Side-chain replacements in a nanobody against a plasmid stabilization protein

The target is a plasmid stabilization protein from Bacteroidota, or possibly one domain of it. The site is largely helical and mixes acidic side chains with aromatic and aliphatic ones.

Target sequence: MGKKIIWSSNALEQLEDIHFYILFESKSIQVADKVVDKIFDSTEILKSKPEIYKLDPKKDNNDGSFRVYFVYDYMISYRITPENIQILRIRHTSRKPKNF

Starting nanobody: EVQLVESGGGVVQPGGSLRLSCAASGFTSSILQMYWYRQAAGIERELIASIKRYGATKYVDSVKGRFTISRDNSENTMYLQMNSLRAEDTGLYYCAALELYFEGGPPRIRTYWGQGTLVTVSS

A model of the two together, with the target as the first chain:
């Protein structure tokens, strides 16, 4: 029996932001839905193989529980606990300046 | 079971105002974002405004400054205040809602549409 996936409120808000951004840029709700669904689908493997992805290199004193992976240009950060998998953050890998 | 119901459309003179409502019911999960689209005769349905759960809004240029989107999360209702209406604003106005839901599998995202409410701007 695999672990349950728990989405943090922060990660859900970031997912809303991603959907909003893609909808505005592409003018296609279908495109925005598809990207977000792909991110959701990507978490399924974590239920059975929680340690499949690399350790989060930005987490100091990582005990092996904080990990990251990529879907398209989005980095997904998660944490493995005894009871569940916590999706912590989803961030776009683009580094466009805030003042552009 | 899931329903979006638009209301508030009608006939109005150029320069006039209308307020549209979109009531959402039957959802089993949180509504994340809501949208207004419009469709004029012979044209594809176009996004005109969107609002996130916690109030952030976006507008296309053709309605900025004239239209205001808002939502009442306690009543699951979205509004569109349309001011300074022009003949080019005539069309069928649809609301849409993005739902995050959990049905025993991974969370899924789904977009629902209303039937539309007609706005006619004519002298």
């Amino acid at each position: 029996m695999g672990k349950k996936i728990i989405w943090s409120s922060n990660a859900l808000e970031q997912l809303e932001d991603i959907h909003f951004y893609i909808l505005f840029e592409s003018k296609s709700i279908q495109v925005a839905d598809k990207v977000v669904d792909k991110i959701f689908d990507s978490t399924e493997i974590l239920k059975s193989k929680p340690e499949i992805y690399k350790l989060d290199p930005k987490k100091d004193n990582n005990d092996g529980s904080f990990r990251v992976y990529f879907v398209y240009d989005y980095m997904i950060s998660y944490r493995i606990t005894p009871e569940n998998i916590q999706i912590l953050r989803i961030r776009h890998t683009s580094r466009k300046p805030k003042n552009f | 079971e899931v329903q979006l119901v638009e209301s508030g459309g009608g006939v109005v003179q150029p320069g006039g105002s209308l307020r549209l409502s979109c009531a959402a019911s039957g959802f089993t999960s949180s509504i994340l974002q809501m949208y207004w689209y419009r469709q004029a005769a012979g044209i594809e349905r176009e996004l005109i405004a969107s609002i996130k759960r916690y109030g952030a809004t976006k507008y296309v240029d053709s309605v900025k400054g004239r239209f205001t989107i808002s939502r009442d999360n306690s009543e699951n209702t979205m509004y569109l205040q349309m001011n300074s209406l022009r003949a080019e604003d005539t069309g069928l106005y649809y609301c849409a809602a993005l739902e995050l839901y959990f049905e025993g599998g991974p969370p899924r995202i789904r977009t629902y549409w209303g039937q539309g409410t007609l706005v006619t701007v004519s002298s």

Residues are numbered sequentially along each chain, without an antibody numbering scheme. All structures and outcomes are computed, and none has been confirmed by experiment. Each trial modifies the running best, initially the starting nanobody, and its replacements are carried forward only where stated.

The first trial, Q33S, shortens a CDR1 glutamine that hydrogen-bonds to the backbone of target E16 and rests against F20. The variant is predicted to bind about as well. Serine forms two hydrogen bonds with E16 but leaves F20, and binder R53 trades its E16 salt bridge for a backbone hydrogen bond, so gains and losses may cancel.

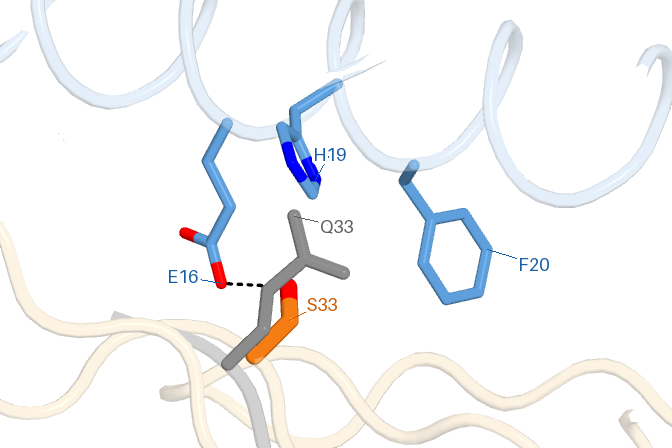
Q33S is shown with the old side chain in gray, the new one in orange and target E16, H19 and F20 in blue. These views use one predicted model apiece and draw its polar contacts as dashes; a bond that most other predictions lack is treated as absent in the text.

L100V+T111V alters two CDR3 residues, the first touching target L12 and F40, the second I29. Predicted binding is essentially unchanged. V100 only grazes its partners, V111 stays against I29, and binder P106 reaches F40 while R53 loses its salt bridge. The new packing may offset the losses.

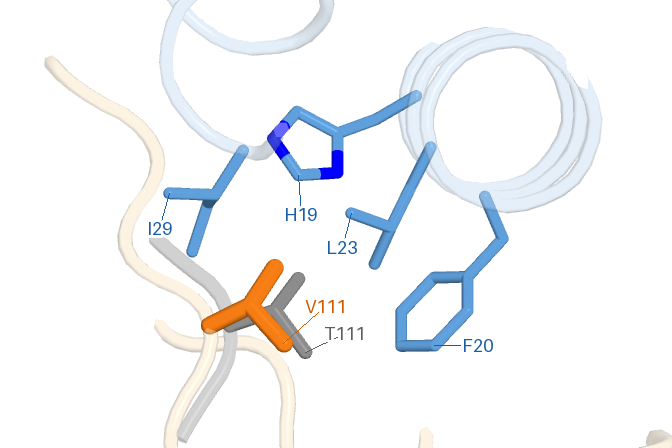
T111V is shown near target H19, F20, L23 and I29, with the old binder laid onto the new pose.

In K52L+P106I, the CDR2 lysine being replaced pairs with target D17 and lies against F20, while the CDR3 proline touches E44. This design is predicted to bind better and becomes the running best. L52 keeps F20 and I106 keeps E44, although the salt bridge goes, as does binder Y35's hydrogen bond to target H19. Leucine may suit the aromatic ring better than lysine, but either replacement could be responsible.

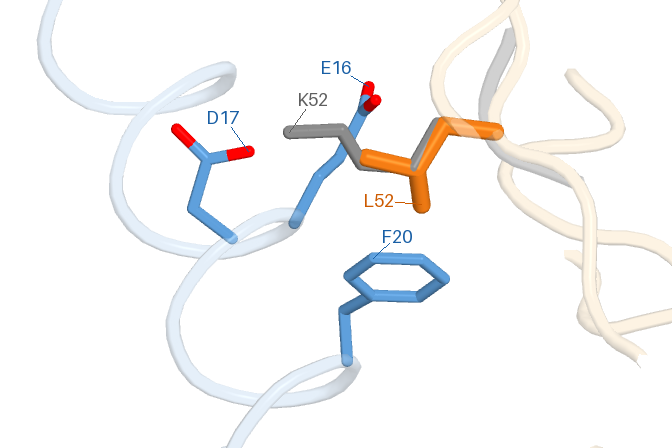
K52L is shown beside target E16, D17 and F20.

P107I replaces the CDR3 proline lying against target W7 and F40. The variant is predicted to bind far worse. It cannot be placed reliably on the target, so its contacts are unknown. Proline's ring may hold the loop in a shape that fits these aromatic residues.

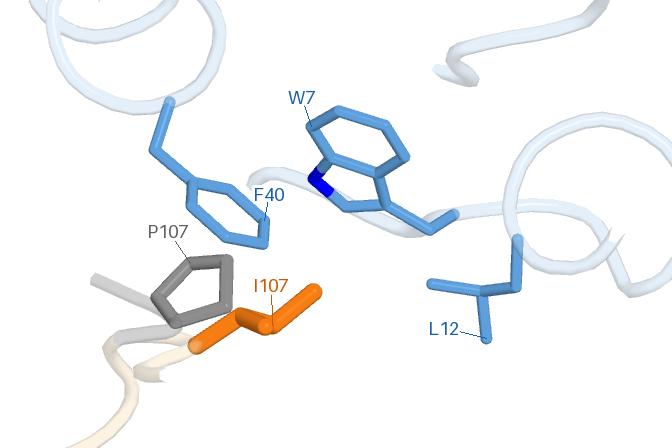
P107I is shown with target W7, L12 and F40.

L52M+K58V changes two CDR2 residues on target F20, with the lysine also reaching F24. Much worse binding is predicted. M52 spreads over E16, D17 and F20, V58 retains both rings, and binder Y35 regains its hydrogen bond to H19, so the contacts do not explain the loss.

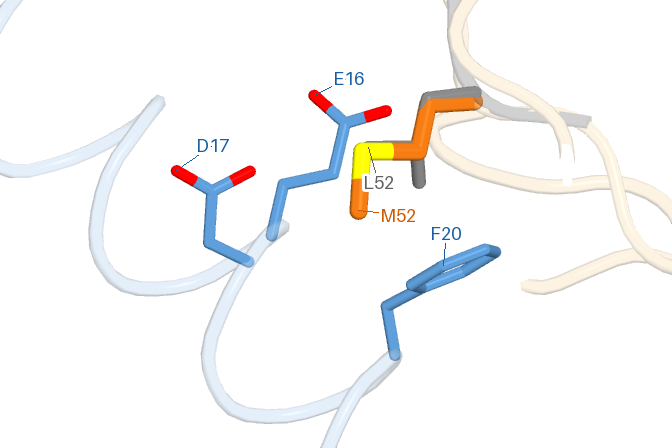
L52M appears next to target E16, D17 and F20.

Q33V removes a glutamine that, in the running best, hydrogen-bonds to target H19 and the E16 backbone and touches F20. The nanobody is predicted to bind far worse, and no dependable bound arrangement emerges. Unlike glutamine and the tolerated serine, valine has no side-chain group for hydrogen bonding, which may be what matters.

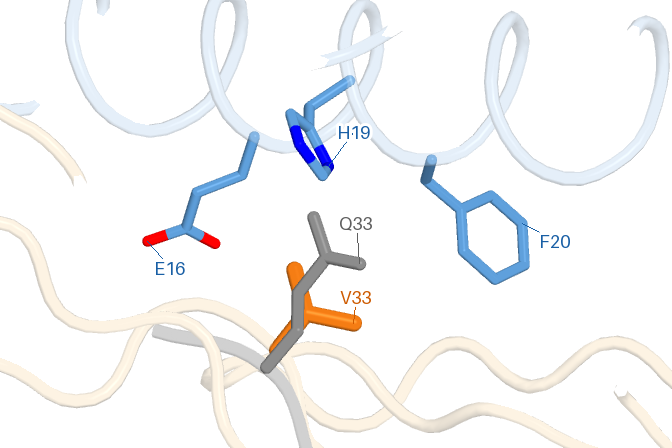
Q33V is shown among target E16, H19 and F20.

T111N exchanges the CDR3 threonine on target I29 for an amide. The result is predicted to bind better, and N111 is carried forward. Asparagine keeps I29 and adds a hydrogen bond to target D33, the likely source of the gain. Elsewhere, binder Y35 meets H19 and binder Q33 loses its bond to the E16 backbone.

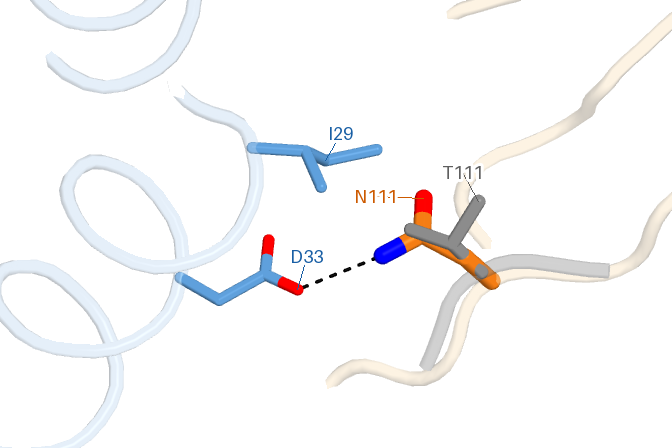
T111N is shown beside target I29 and D33.

L32A+Y54S trims a CDR1 leucine on target E16 and a CDR2 tyrosine that touches and hydrogen-bonds to E13. Better binding is predicted, and both replacements join the running best. A32 still meets E16, while S54 has no stable partner. Binder F102 gains target L12, as Y35 loses H19 and L100 loses F40. Smaller side chains may let the loops settle differently, though their separate effects are unknown.

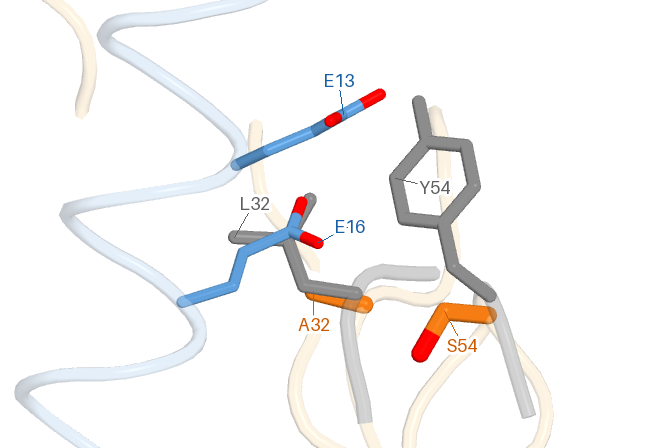
L32A+Y54S is shown with target E13 and E16.

L98Y puts an aromatic ring in place of the CDR3 leucine against target H19. This variant is predicted to bind far worse. Tyrosine still touches H19 and binder L100 recovers F40, so no lost contact accounts for the result. The ring may simply be too bulky.

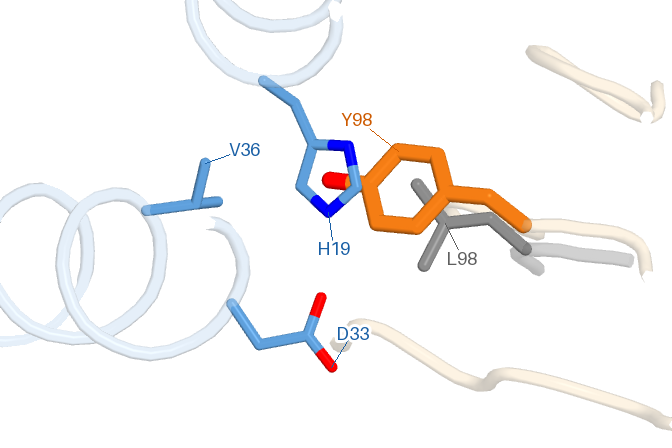
L98Y appears with target H19, D33 and V36.

Q33L+I109L replaces the glutamine on target H19 and F20 along with a CDR3 isoleucine spanning target D33, V36 and F40. Predicted binding is far worse. Both leucines preserve the packing, but the H19 hydrogen bond disappears, as does the salt bridge from binder R108 to target D41. These polar losses are a plausible cause, though neither replacement is isolated.

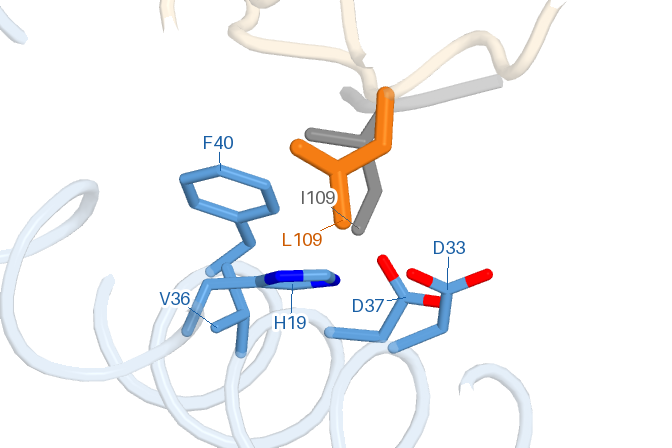
I109L is shown among target H19, D33, V36, D37 and F40.

Q33Y+Y59F changes the same glutamine together with a CDR2 tyrosine that only brushes target F24. The pair is predicted to bind much worse. Y33 hydrogen-bonds to H19 and lies against H19, F20 and L23, while F59 remains peripheral. The contacts offer no clear cause, although tyrosine may be too large for position 33.

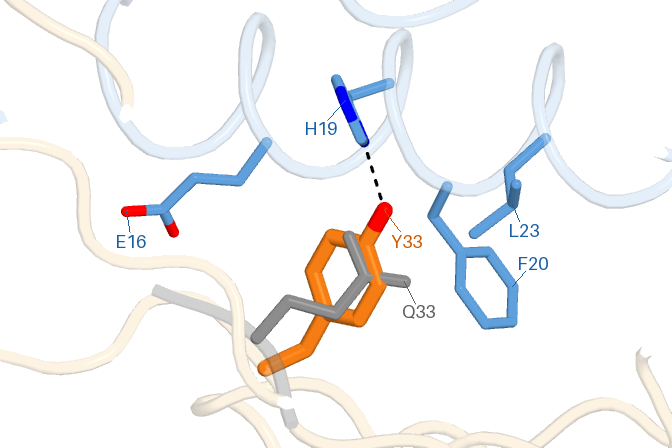
Q33Y is shown near target E16, H19, F20 and L23.

P107T+N111E alters the proline on target W7 and F40 and the asparagine on target I29 and D33. Far worse binding is predicted. T107 loses W7, E111 keeps I29 but brings a negative charge near D33, and the binder loses its L12 contacts and D41 salt bridge, although L100 gains E16 and F40. Charge repulsion and a looser loop could both contribute.

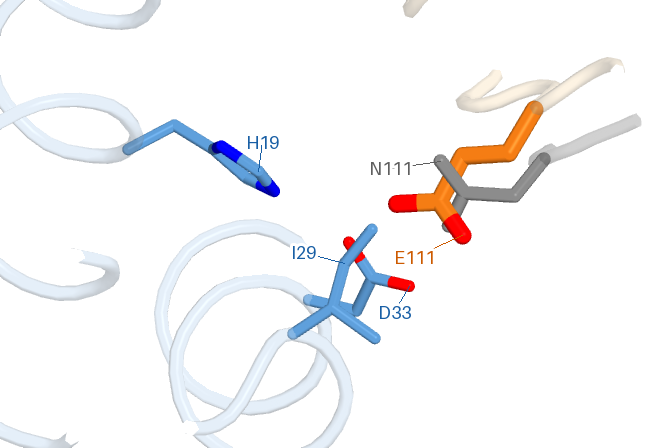
N111E appears beside target H19, I29 and D33.

A32L+K58N restores leucine in place of the alanine on target E16 and shortens the lysine lying across F20 and F24. The design is predicted to bind worse. Both positions keep their partners, but binder F102 leaves L12 and L100 returns to F40. This partly reverses the shift seen with L32A+Y54S, suggesting that size at position 32 influences CDR3, though K58N may also matter.

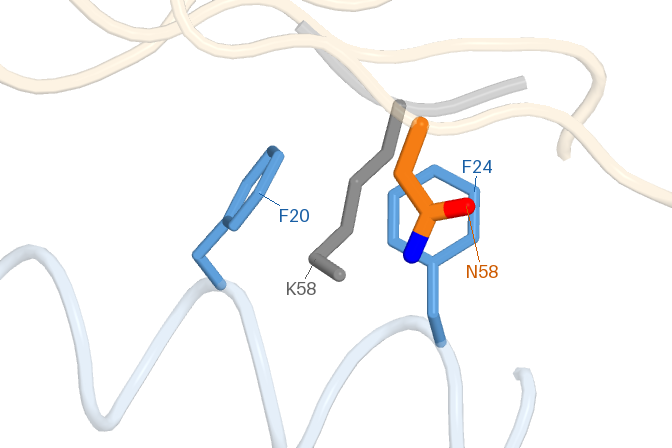
K58N is shown with target F20 and F24.

I106L swaps isomers at a CDR3 position that now only skims target E44 and K47. The variant is predicted to bind much as before. Leucine is equally marginal, which probably explains the tolerance, while binder Y35 gains H19 and R108 loses its D41 salt bridge.

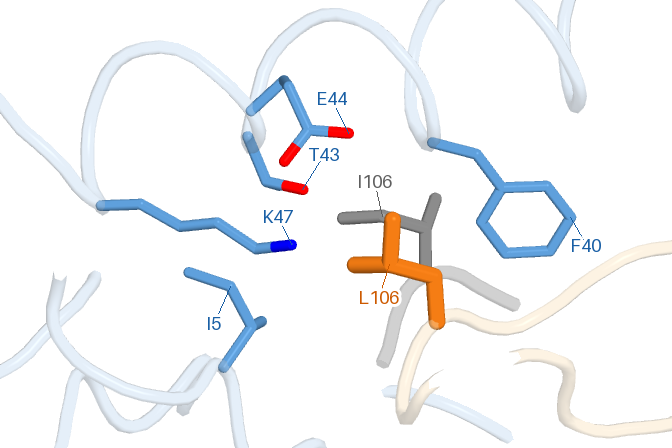
I106L is shown near target I5, F40, T43, E44 and K47.

S50L+Y59K changes a CDR2 serine against target F20 and F24 and the tyrosine at the edge of F24. The combination is predicted to bind far worse. Both positions keep their contacts, and binder Q33 regains the E16 backbone, leaving the loss unexplained. Crowding by the larger L50 is one possibility.

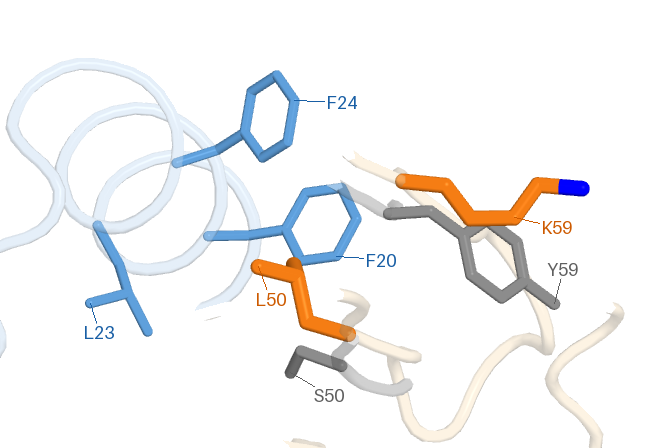
S50L+Y59K appears with target F20, L23 and F24.

F102L removes the CDR3 ring that rests on target L12. Predicted binding is worse. Leucine makes no lasting contact with the target, suggesting that phenylalanine's reach is useful here.

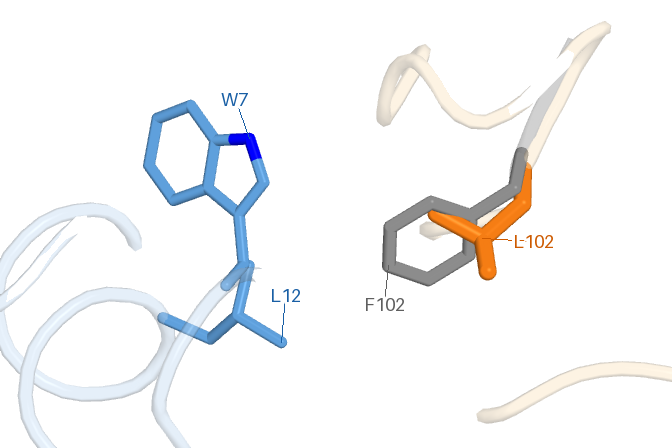
F102L is shown beside target W7 and L12.

A32P+R108K replaces the alanine on target E16 and the CDR3 arginine paired with D41. The nanobody is predicted to bind worse. P32 keeps E16, whereas K108 loses the salt bridge and just grazes F40. Since I106L loses that bridge without a predicted penalty, arginine's shape or proline's constraint on CDR1 may also be involved.

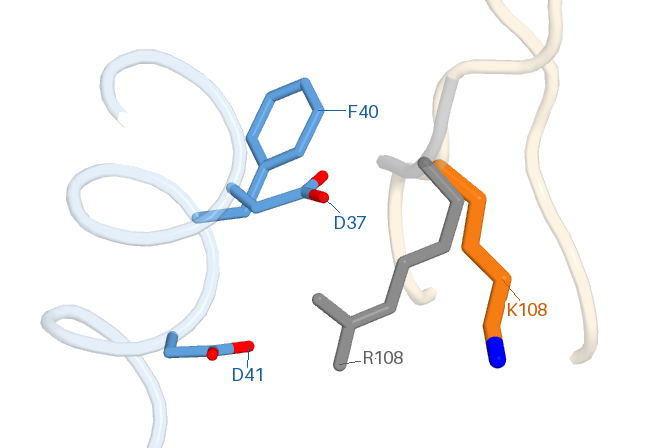
R108K is shown with target D37, F40 and D41.

L52N puts an amide in place of the leucine against target D17 and F20. Worse binding is predicted. Asparagine keeps only F20, binder Q33 shifts its hydrogen bond from H19 to the E16 backbone, and Y35 loses I29. The two side chains are similar in size, so leucine's nonpolar surface probably suits F20 better.

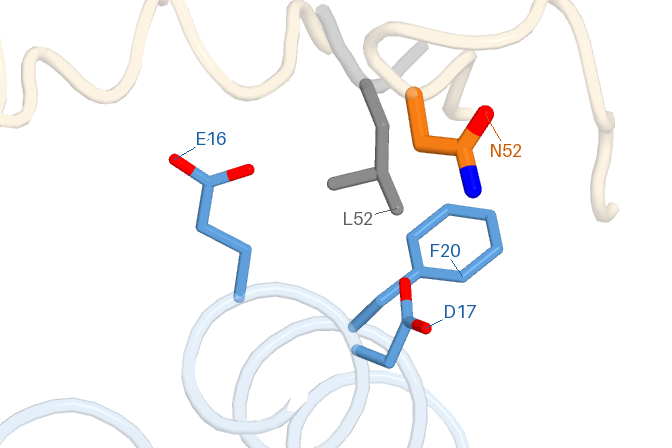
L52N appears near target E16, D17 and F20.

L98E introduces an acid at the leucine touching target H19. The variant is predicted to bind far worse. Glutamate keeps that contact and adds a hydrogen bond to H19, but it sits close to target D33, where repulsion likely outweighs the new bond.

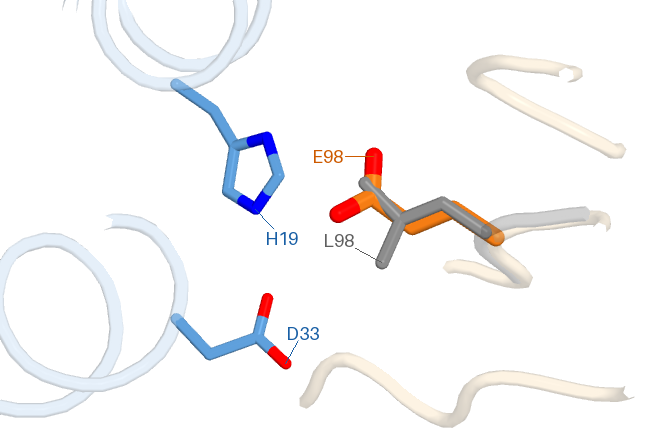
L98E is shown beside target H19 and D33.

The best design overall carries L32A+K52L+Y54S+P106I+T111N. It is predicted to bind far better than the starting nanobody, and its interface is modelled with confidence.

Final nanobody: EVQLVESGGGVVQPGGSLRLSCAASGFTSSIAQMYWYRQAAGIERELIASILRSGATKYVDSVKGRFTISRDNSENTMYLQMNSLRAEDTGLYYCAALELYFEGGIPRIRNYWGQGTLVTVSS

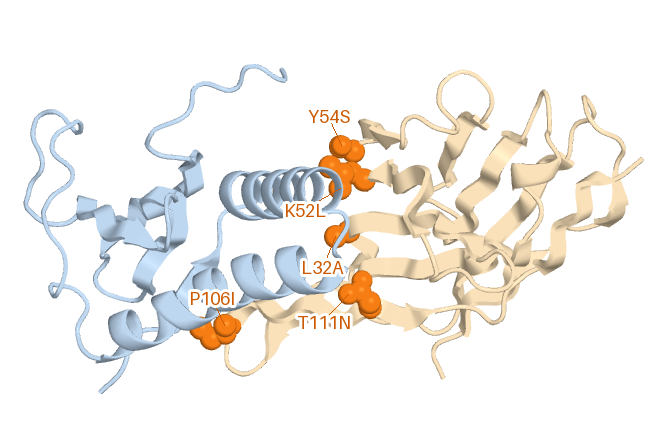
The whole final complex is shown with the target in pale blue, the binder in pale orange and side chains that differ from the start as orange spheres.

The predictions favor a binder that covers two hydrophobic patches. Binder Y35, L47, S50, L52 and K58 together cover target F20, L23 and F24, while L100, F102, P107 and I109 cover target W7, L12, V36 and F40. Single replacements support leucine at 52, leucine at 98 against target H19, phenylalanine at 102 and proline at 107. Among the polar contacts, position 33 appears to need a modestly sized hydrogen-bonding residue, glutamine or serine, and asparagine at 111 suits target D33. Binder R53 and R108 pair with target E16 and D41, though neither bridge is shown to be essential.

Small residues at 32 and 54 are favored as a pair, and position 106 accepts isoleucine or leucine. The predictions argue against valine at 33, isoleucine at 107, and bulk or negative charge at 98. Less directly, from paired replacements, they disfavor leucine or tyrosine at 33, a larger residue at 50 and an acid at 111 facing target D33.